Target, competence protein J (ComJ): MKYKLNFFTQYHQFYLLDKDARQTNEALGNFWTDQAFADKLAVENGFLGIGVENDEGIVNCEISILDSRNLNLNFEQFDHVVEASIKIKSGIAQIQDCPNSSIELEFQLEPNDYRVRVYSINLKTAYDENPRDFYQIEIWKEKFSERNVLKRFLG

Starting minibinder, 89 residues: MTRRDRKFRLKMRLNGLLSKGGLSSEEREEAEEILEEFLDDFDDDDDDLEYSVVLIPQPDDTILLILWARRKDGTILSVRPYQLPLDDQ

Structure prediction before any mutation:
Amino acid sequence: MKYKLNFFTQYHQFYLLDKDARQTNEALGNFWTDQAFADKLAVENGFLGIGVENDEGIVNCEISILDSRNLNLNFEQFDHVVEASIKIKSGIAQIQDCPNSSIELEFQLEPNDYRVRVYSINLKTAYDENPRDFYQIEIWKEKFSERNVLKRFLG
Amino acid sequence: MTRRDRKFRLKMRLNGLLSKGGLSSEEREEAEEILEEFLDDFDDDDDDLEYSVVLIPQPDDTILLILWARRKDGTILSVRPYQLPLDDQ
């Protein structure tokens, strides 16, 4: 299953979340730590913050639901590649913008632990008159593990 | 990192926490106004400033927003607690 998205966001971020991932008792502490900023991915239970290069603007992204991990580790065409885990409890995943939390996509995702890999492309163009930055997201079932940067953007 | 980046990073952190906490659009607008007012007290050119934000859920379904500024040596310059939603009475 593949989804193509084009939407406005602000504050360098948008979200992938479990629909039930409301945090009233666990909203203490830092979501966007210094390391999360550097890694371009913020991680909480059921809630991922995905870093985008422009401080505000149109996000062009593609989301692929895979049967298993993509084994291709040739990242030459990508500027930044980072992955983390998300637990889906509700059976429904959402993409939301910042700051209005508008639901840009809602899709069924069986309750489980998932790995999410975010590929960022053409990041140096993000502030150009005709930006070409693009975000590919892959999601597959996998045992939980910590955030891991597979390729780091060097500016 | 530049001074402007530090203030913007605080806005980024706040908006991440507000989104995760499921606050209403009115509470989010209030929190943003509070943040802008807080940041107006500090010089954009001061390289020695660090900012922090935390949201603490309360038993009555309100949220305690705490903003603070400190120097790199740990000296606390300002601590501002707010309860959201704001009480206009």

The site on ComJ combined aromatic residues (Tyr11, Tyr15, Phe31, Trp32, Phe37 and Phe47), the acidic Asp34 and Glu44, and a long loop that included Ala27 to Trp32. The starting binder laid its first helix across this surface, with further contacts from its second helix and first strand. None of the binders was made or tested, and all structures and binding effects were computed predictions. Each design was derived from the current lead, initially the starting sequence.

## Design 1: Gly16Ala

Gly16, in the binder's first helix, lay in faint contact with target Gln13, Tyr15, Phe31 and Trp32. Gly16Ala was predicted to weaken binding and was dropped. The variant could not be placed reliably, but there may have been too little room for a methyl group.

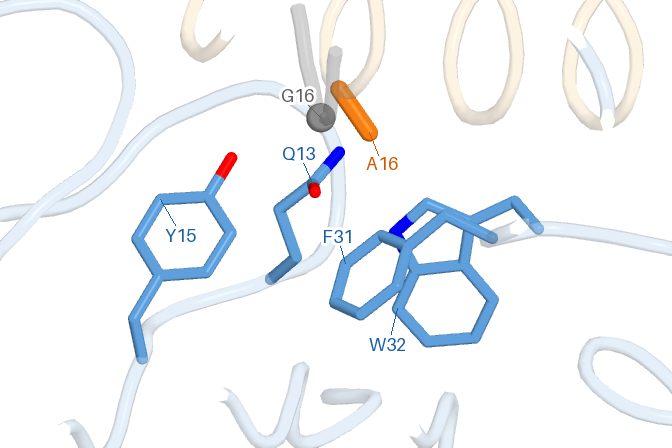
Gly16Ala near target Gln13, Tyr15, Phe31 and Trp32, with the old residue in gray, the new side chain in orange and target residues in blue. The close-ups each come from a single predicted structure, whose polar contacts are dashed; the text follows the consensus of the predictions, so the two can differ.

## Design 2: Gly22Asp and Leu55Trp

Binder Gly22, in a loop, grazed target Arg22, while Leu55, in the first strand, grazed target Ala27 and Leu28. With Gly22Asp and Leu55Trp, the binder was predicted to bind more weakly, and neither mutation was kept. No dependable pose emerged, and their effects could not be separated.

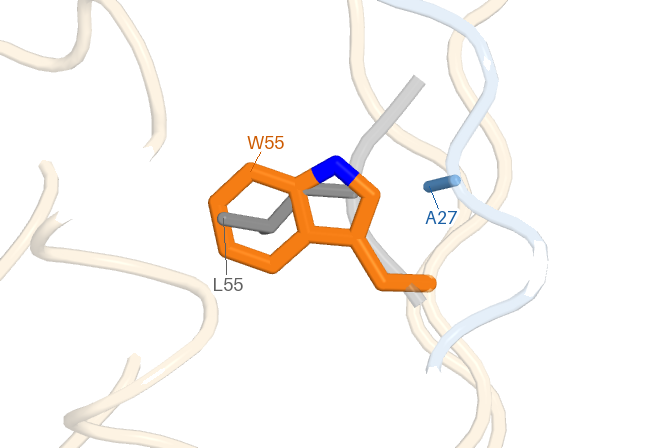
Leu55Trp beside target Ala27.

## Design 3: Leu55Phe

Leu55Phe alone replaced the leucine that brushed target Ala27 and Leu28. It was predicted to impair binding and was discarded. The pose was uncertain, although a rigid aromatic ring may have fitted poorly beside the target loop.

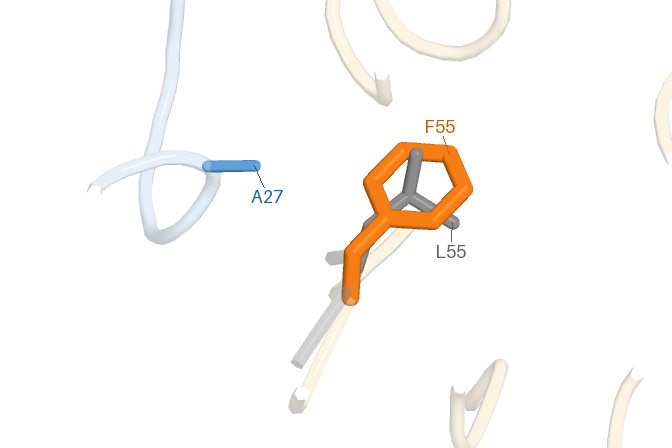
Leu55Phe, overlaid on the earlier design's pose, beside target Ala27.

## Design 4: Arg13Val and Glu32Val

Binder Arg13 hydrogen-bonded to the backbone of target Trp32, rested against Trp32 and Phe37, and formed a salt bridge with Asp34. Glu32, in the binder's second helix, hydrogen-bonded to target Tyr11. Together, Arg13Val and Glu32Val were predicted to weaken binding, so the current lead stood. No reliable complex was obtained, but valine's inability to make those polar contacts offered a plausible reason.

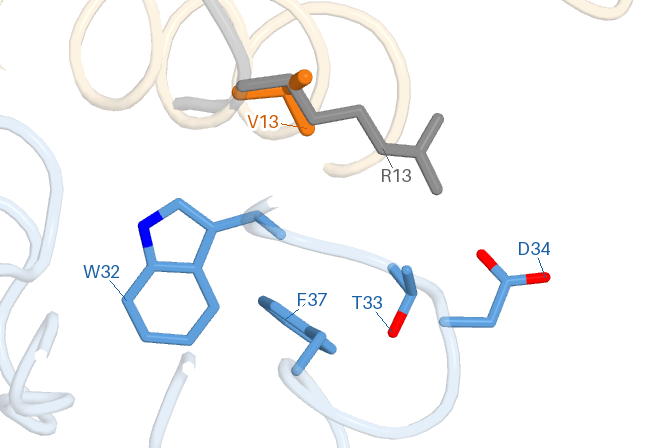
Arg13Val with target Trp32, Thr33, Asp34 and Phe37.

## Design 5: Glu32Phe and Leu55Gln

Glu32Phe replaced the hydrogen-bonding partner of target Tyr11, and Leu55Gln put a polar side chain where leucine had skimmed target Ala27 and Leu28. This design was predicted to bind more weakly and was set aside. Its placement was too uncertain to show which mutation was responsible.

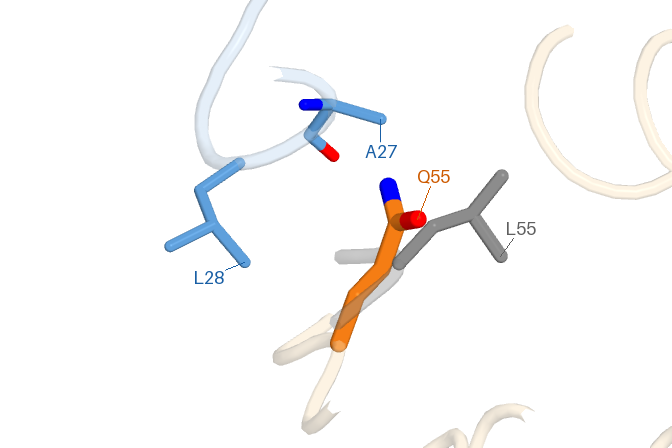
Leu55Gln, overlaid on the earlier design's pose, near target Ala27 and Leu28.

## Design 6: Lys20His

Lys20, at the end of the binder's first helix, hydrogen-bonded to target Gln23 and lay against Glu44 and Phe47. Lys20His was predicted to impair binding and was not retained. No trustworthy pose resulted; a polar ring may have been a poor substitute for lysine's aliphatic stem beside target Phe47.

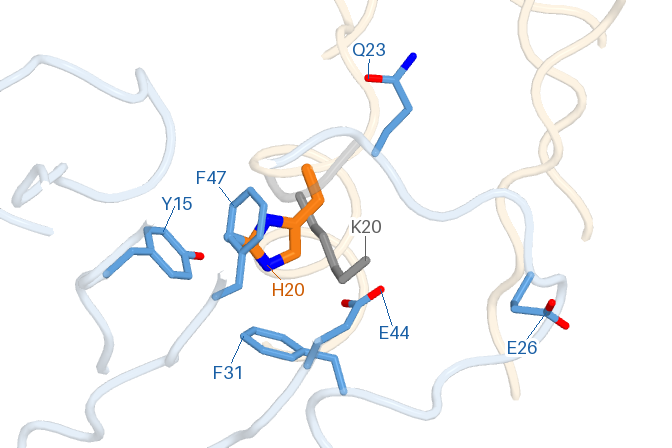
Lys20His among target Gln23, Phe31, Glu44 and Phe47.

## Design 7: Arg13Glu

Arg13Glu reversed the charge of the residue that contacted target Trp32 and Phe37 and paired with Asp34. The variant was predicted to bind more tightly and became the current lead. Glu13 hydrogen-bonded to the backbone of target Asn30, Phe31 and Trp32 and nestled against Phe31 and Trp32. A carboxylate can accept hydrogen bonds from consecutive backbone NH groups, which probably outweighed the loss of the salt bridge and of the bond between binder Glu32 and target Tyr11.

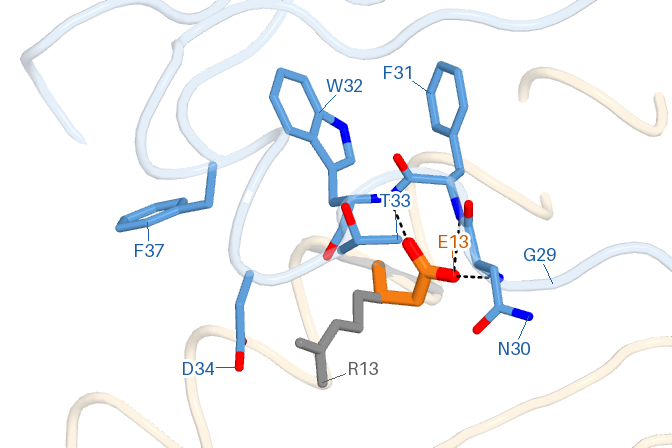
Arg13Glu with target Asn30, Phe31, Trp32, Asp34 and Phe37.

## Design 8: Asn15Trp and Glu32Leu

In the current lead, Asn15 sat against target Tyr11 and Cys98, while binder Glu32 only just reached Tyr11. Asn15Trp with Glu32Leu was predicted to weaken binding greatly, and both were dropped. Tryptophan may have crowded the interface, but no reliable pose or single mutation tested that idea.

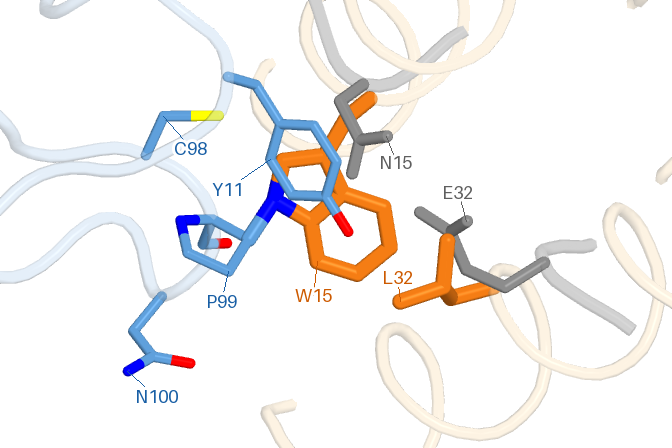
Asn15Trp and Glu32Leu near target Tyr11, Cys98, Pro99 and Asn100.

## Design 9: Gly16Ala

Gly16Ala was now applied in the presence of Glu13, where the glycine lightly touched target Gln13, Tyr15 and Phe31. The result was predicted to bind far more weakly and was rejected. Again no pose was convincing, consistent with a helix that needed to approach the target closely here.

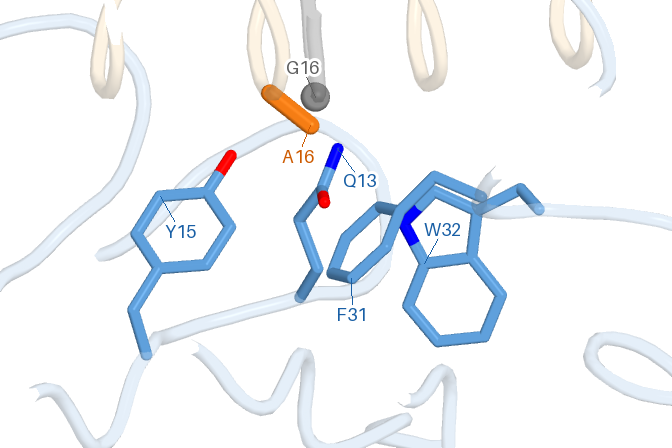
Gly16Ala facing target Gln13, Tyr15, Phe31 and Trp32.

## Design 10: Glu13Asp and Ser19Thr

Glu13Asp shortened the side chain that held the target backbone from Asn30 to Trp32. Ser19Thr altered a serine that hydrogen-bonded to target Tyr15 and, through its own backbone, to Arg22. The pair was predicted to impair binding and was not carried forward. Asp13 kept the bonds to target Phe31 and Trp32 but not Asn30, and Thr19 touched target Tyr15 and Phe47 without the serine's hydrogen bonds. Aspartate's shorter reach may have mattered, though either mutation could have contributed.

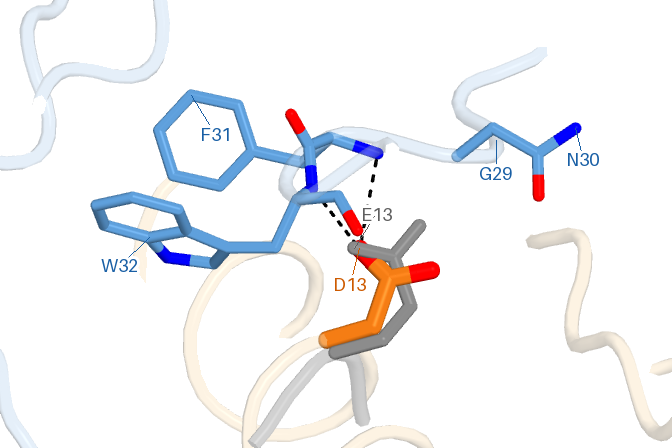
Glu13Asp beside target Gly29, Asn30, Phe31 and Trp32.

## Design 11: Lys20Ile

Binder Lys20 now lay against target Leu28, Glu44 and Phe47, forming a salt bridge with Glu44. Lys20Ile was predicted to strengthen binding and joined the current lead. Ile20 kept those neighbors and added target Phe31. Hydrophobic packing apparently counted for more than the salt bridge, even though binder Glu13 lost contacts with target Asn30 and Phe31.

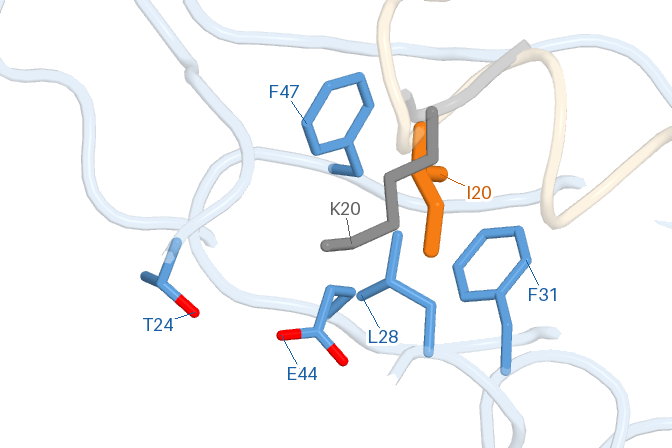
Lys20Ile among target Leu28, Phe31, Glu44 and Phe47.

## Design 12: Ser19Thr and Val54Leu

Binder Ser19 hydrogen-bonded to target Tyr15, and Val54, in the first strand, made marginal contact with target Ala27, Leu28 and Gly29. Carrying Ser19Thr and Val54Leu, the design was predicted to bind more tightly and took over as the current lead. Thr19 preserved the hydrogen bond, and Leu54 settled against target Ala27, although binder Glu13 came close to the like-charged target Asp34. Leucine's longer reach may have helped, but it was not tried alone.

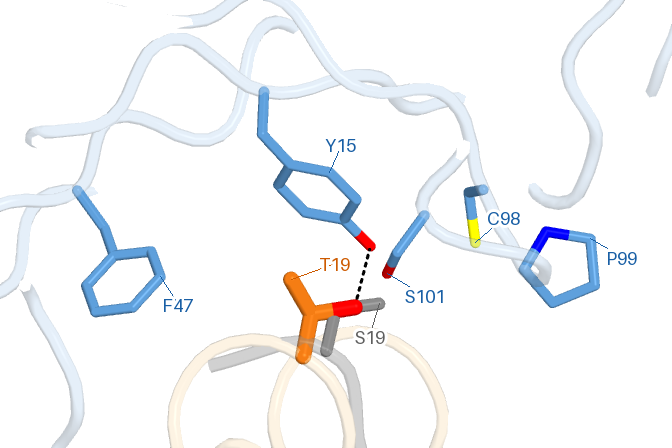
Ser19Thr with target Tyr15, Phe47 and Pro99.

## Design 13: Met1Ile and Leu17Asn

The binder's Met1 rested on target Phe37, and its Leu17 on target Leu28 and Gly29. Met1Ile and Leu17Asn were predicted to impair binding severely and were discarded. With no reliable pose, the cause remained open; one possibility was lost hydrophobic contact with the target loop.

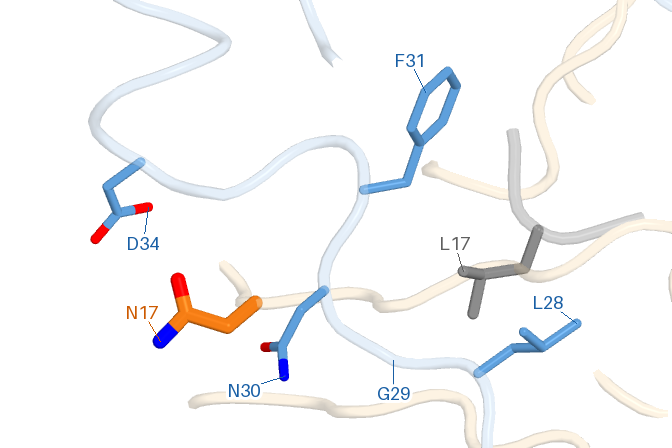
Leu17Asn, overlaid on the earlier design's pose, near target Leu28, Gly29, Asn30 and Phe31.

## Design 14: Phe8Ile and Thr19Ser

Phe8Ile replaced a ring that contacted target Tyr11, His12 and Asp55, while Thr19Ser restored serine as the partner of target Tyr15. The combination was predicted to strengthen binding, and both mutations entered the current lead. Ile8 lay against target His12 and Phe37, and Ser19 kept the hydrogen bond. Binder Asp5 reached target Phe37, and binder Glu13 regained its bond to Asn30 and no longer sat close to Asp34. The helix may have seated better, although neither mutation could be credited separately.

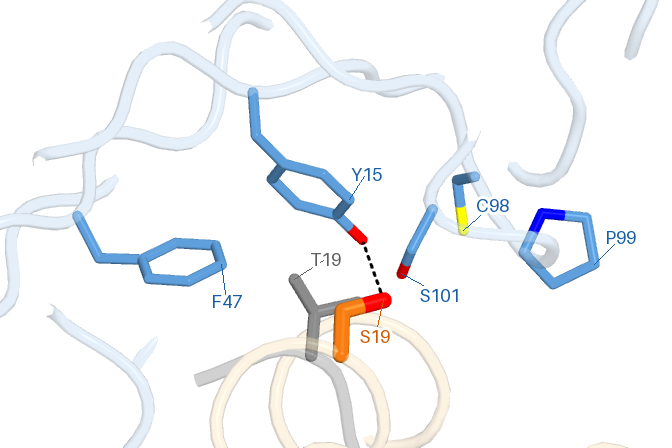
Thr19Ser with target Tyr15, Phe47 and Pro99.

## Design 15: Glu13Leu and Leu17Phe

Binder Glu13 hydrogen-bonded to the target backbone from Asn30 to Trp32, and binder Leu17 leaned on Leu28 and Gly29 of the same loop. With Glu13Leu and Leu17Phe, the design was predicted to bind far more weakly, leaving the current lead unchanged. The pose shifted: Leu13 touched target Gly29 and Trp32 without hydrogen bonds, Phe17 found no stable contact, and binder Ser19 lost target Tyr15. Removal of the carboxylate, the added bulk, or both probably unseated the helix.

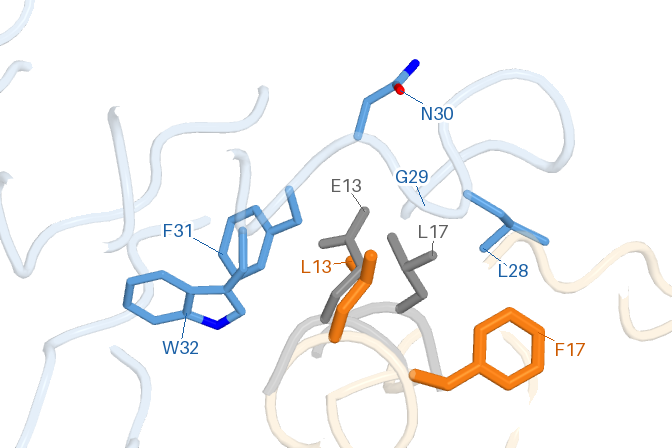
Glu13Leu and Leu17Phe along target Leu28 to Trp32.

## Design 16: Ser25Val and Asp43Ser

Ser25Val and Asp43Ser changed binder loop residues that had no persistent contact with the target. They were predicted to improve binding and were kept in the current lead. Neither new residue engaged the target either. Elsewhere, binder Arg9 gained target Thr33, binder Arg28 traded a hydrogen bond to target Pro99 for contact with Tyr11, and binder Ile20 lost target Leu28. These changes did not clearly explain the outcome.

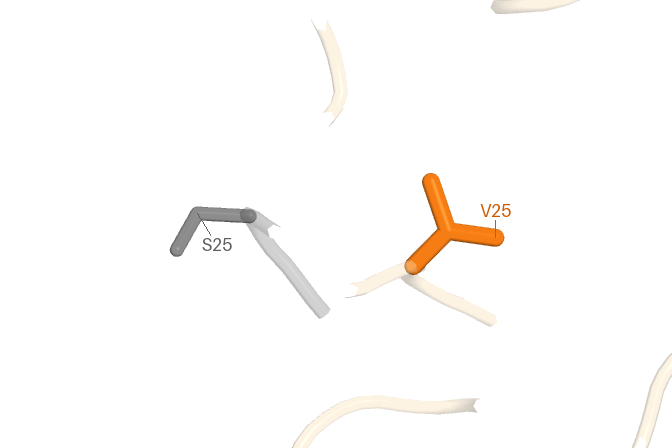
Ser25Val, with the old binder overlaid on the new pose and no target residue near enough to draw.

## Design 17: Gly16Ala

Binder Gly16 still only grazed target Gln13, Tyr15 and Phe31. In this background, Gly16Ala was predicted to weaken binding sharply and was not adopted. Ala16 pressed against target Tyr15 and Phe31, while binder Ser19 lost its hydrogen bonds to target Tyr15 and Arg22 and bonded to the backbone of Pro99 instead. The methyl group probably acted as a wedge, gaining contact at its neighbor's expense.

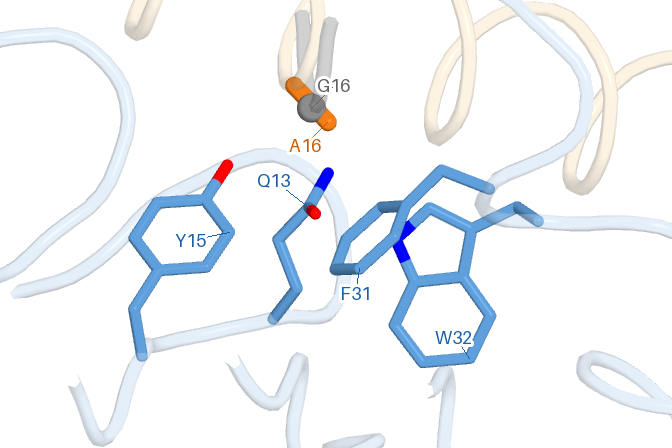
Gly16Ala with target Gln13, Tyr15, Phe31 and Trp32.

## The resulting binder

The best binder overall was design 16, which was predicted to bind far more tightly than the starting sequence and had a confidently modelled interface. It carried Phe8Ile, Arg13Glu, Lys20Ile, Ser25Val, Asp43Ser and Val54Leu.

Final sequence: MTRRDRKIRLKMELNGLLSIGGLSVEEREEAEEILEEFLDDFSDDDDDLEYSVLLIPQPDDTILLILWARRKDGTILSVRPYQLPLDDQ

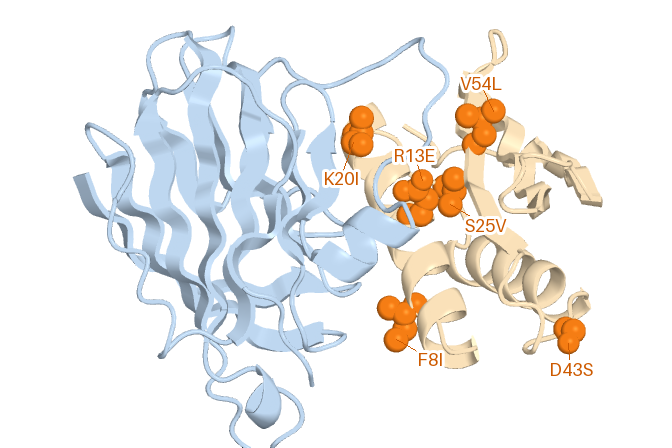
The final complex, with ComJ in pale blue, the binder in pale orange and side chains that differ from the start as orange spheres.

The predictions favored a binder whose first helix lay close against ComJ. The clearest preferences, each supported by a single mutation, were glutamate at position 13 to hydrogen-bond to the target backbone from Asn30 to Trp32, glycine at 16 to leave room for target Tyr15 and Phe31, and hydrophobic isoleucine at 20 against target Phe31 and Phe47. Position 19 accommodated serine or threonine as a hydroxyl partner for target Tyr15.

Aliphatic residues at 8, 17 and 54 were also favored, though only on the evidence of paired mutations. Binder Arg9, paired with target Asp34, and binder Met12, against target His12, Trp32 and Phe37, were central to the interface but were never varied.

The predictions disfavored alanine at 16 in every background tried, as well as histidine at 20 and phenylalanine at 55. Paired mutations argued more tentatively against aspartate or a hydrophobic residue at 13, tryptophan at 15, asparagine or phenylalanine at 17, and hydrophobic residues at 32.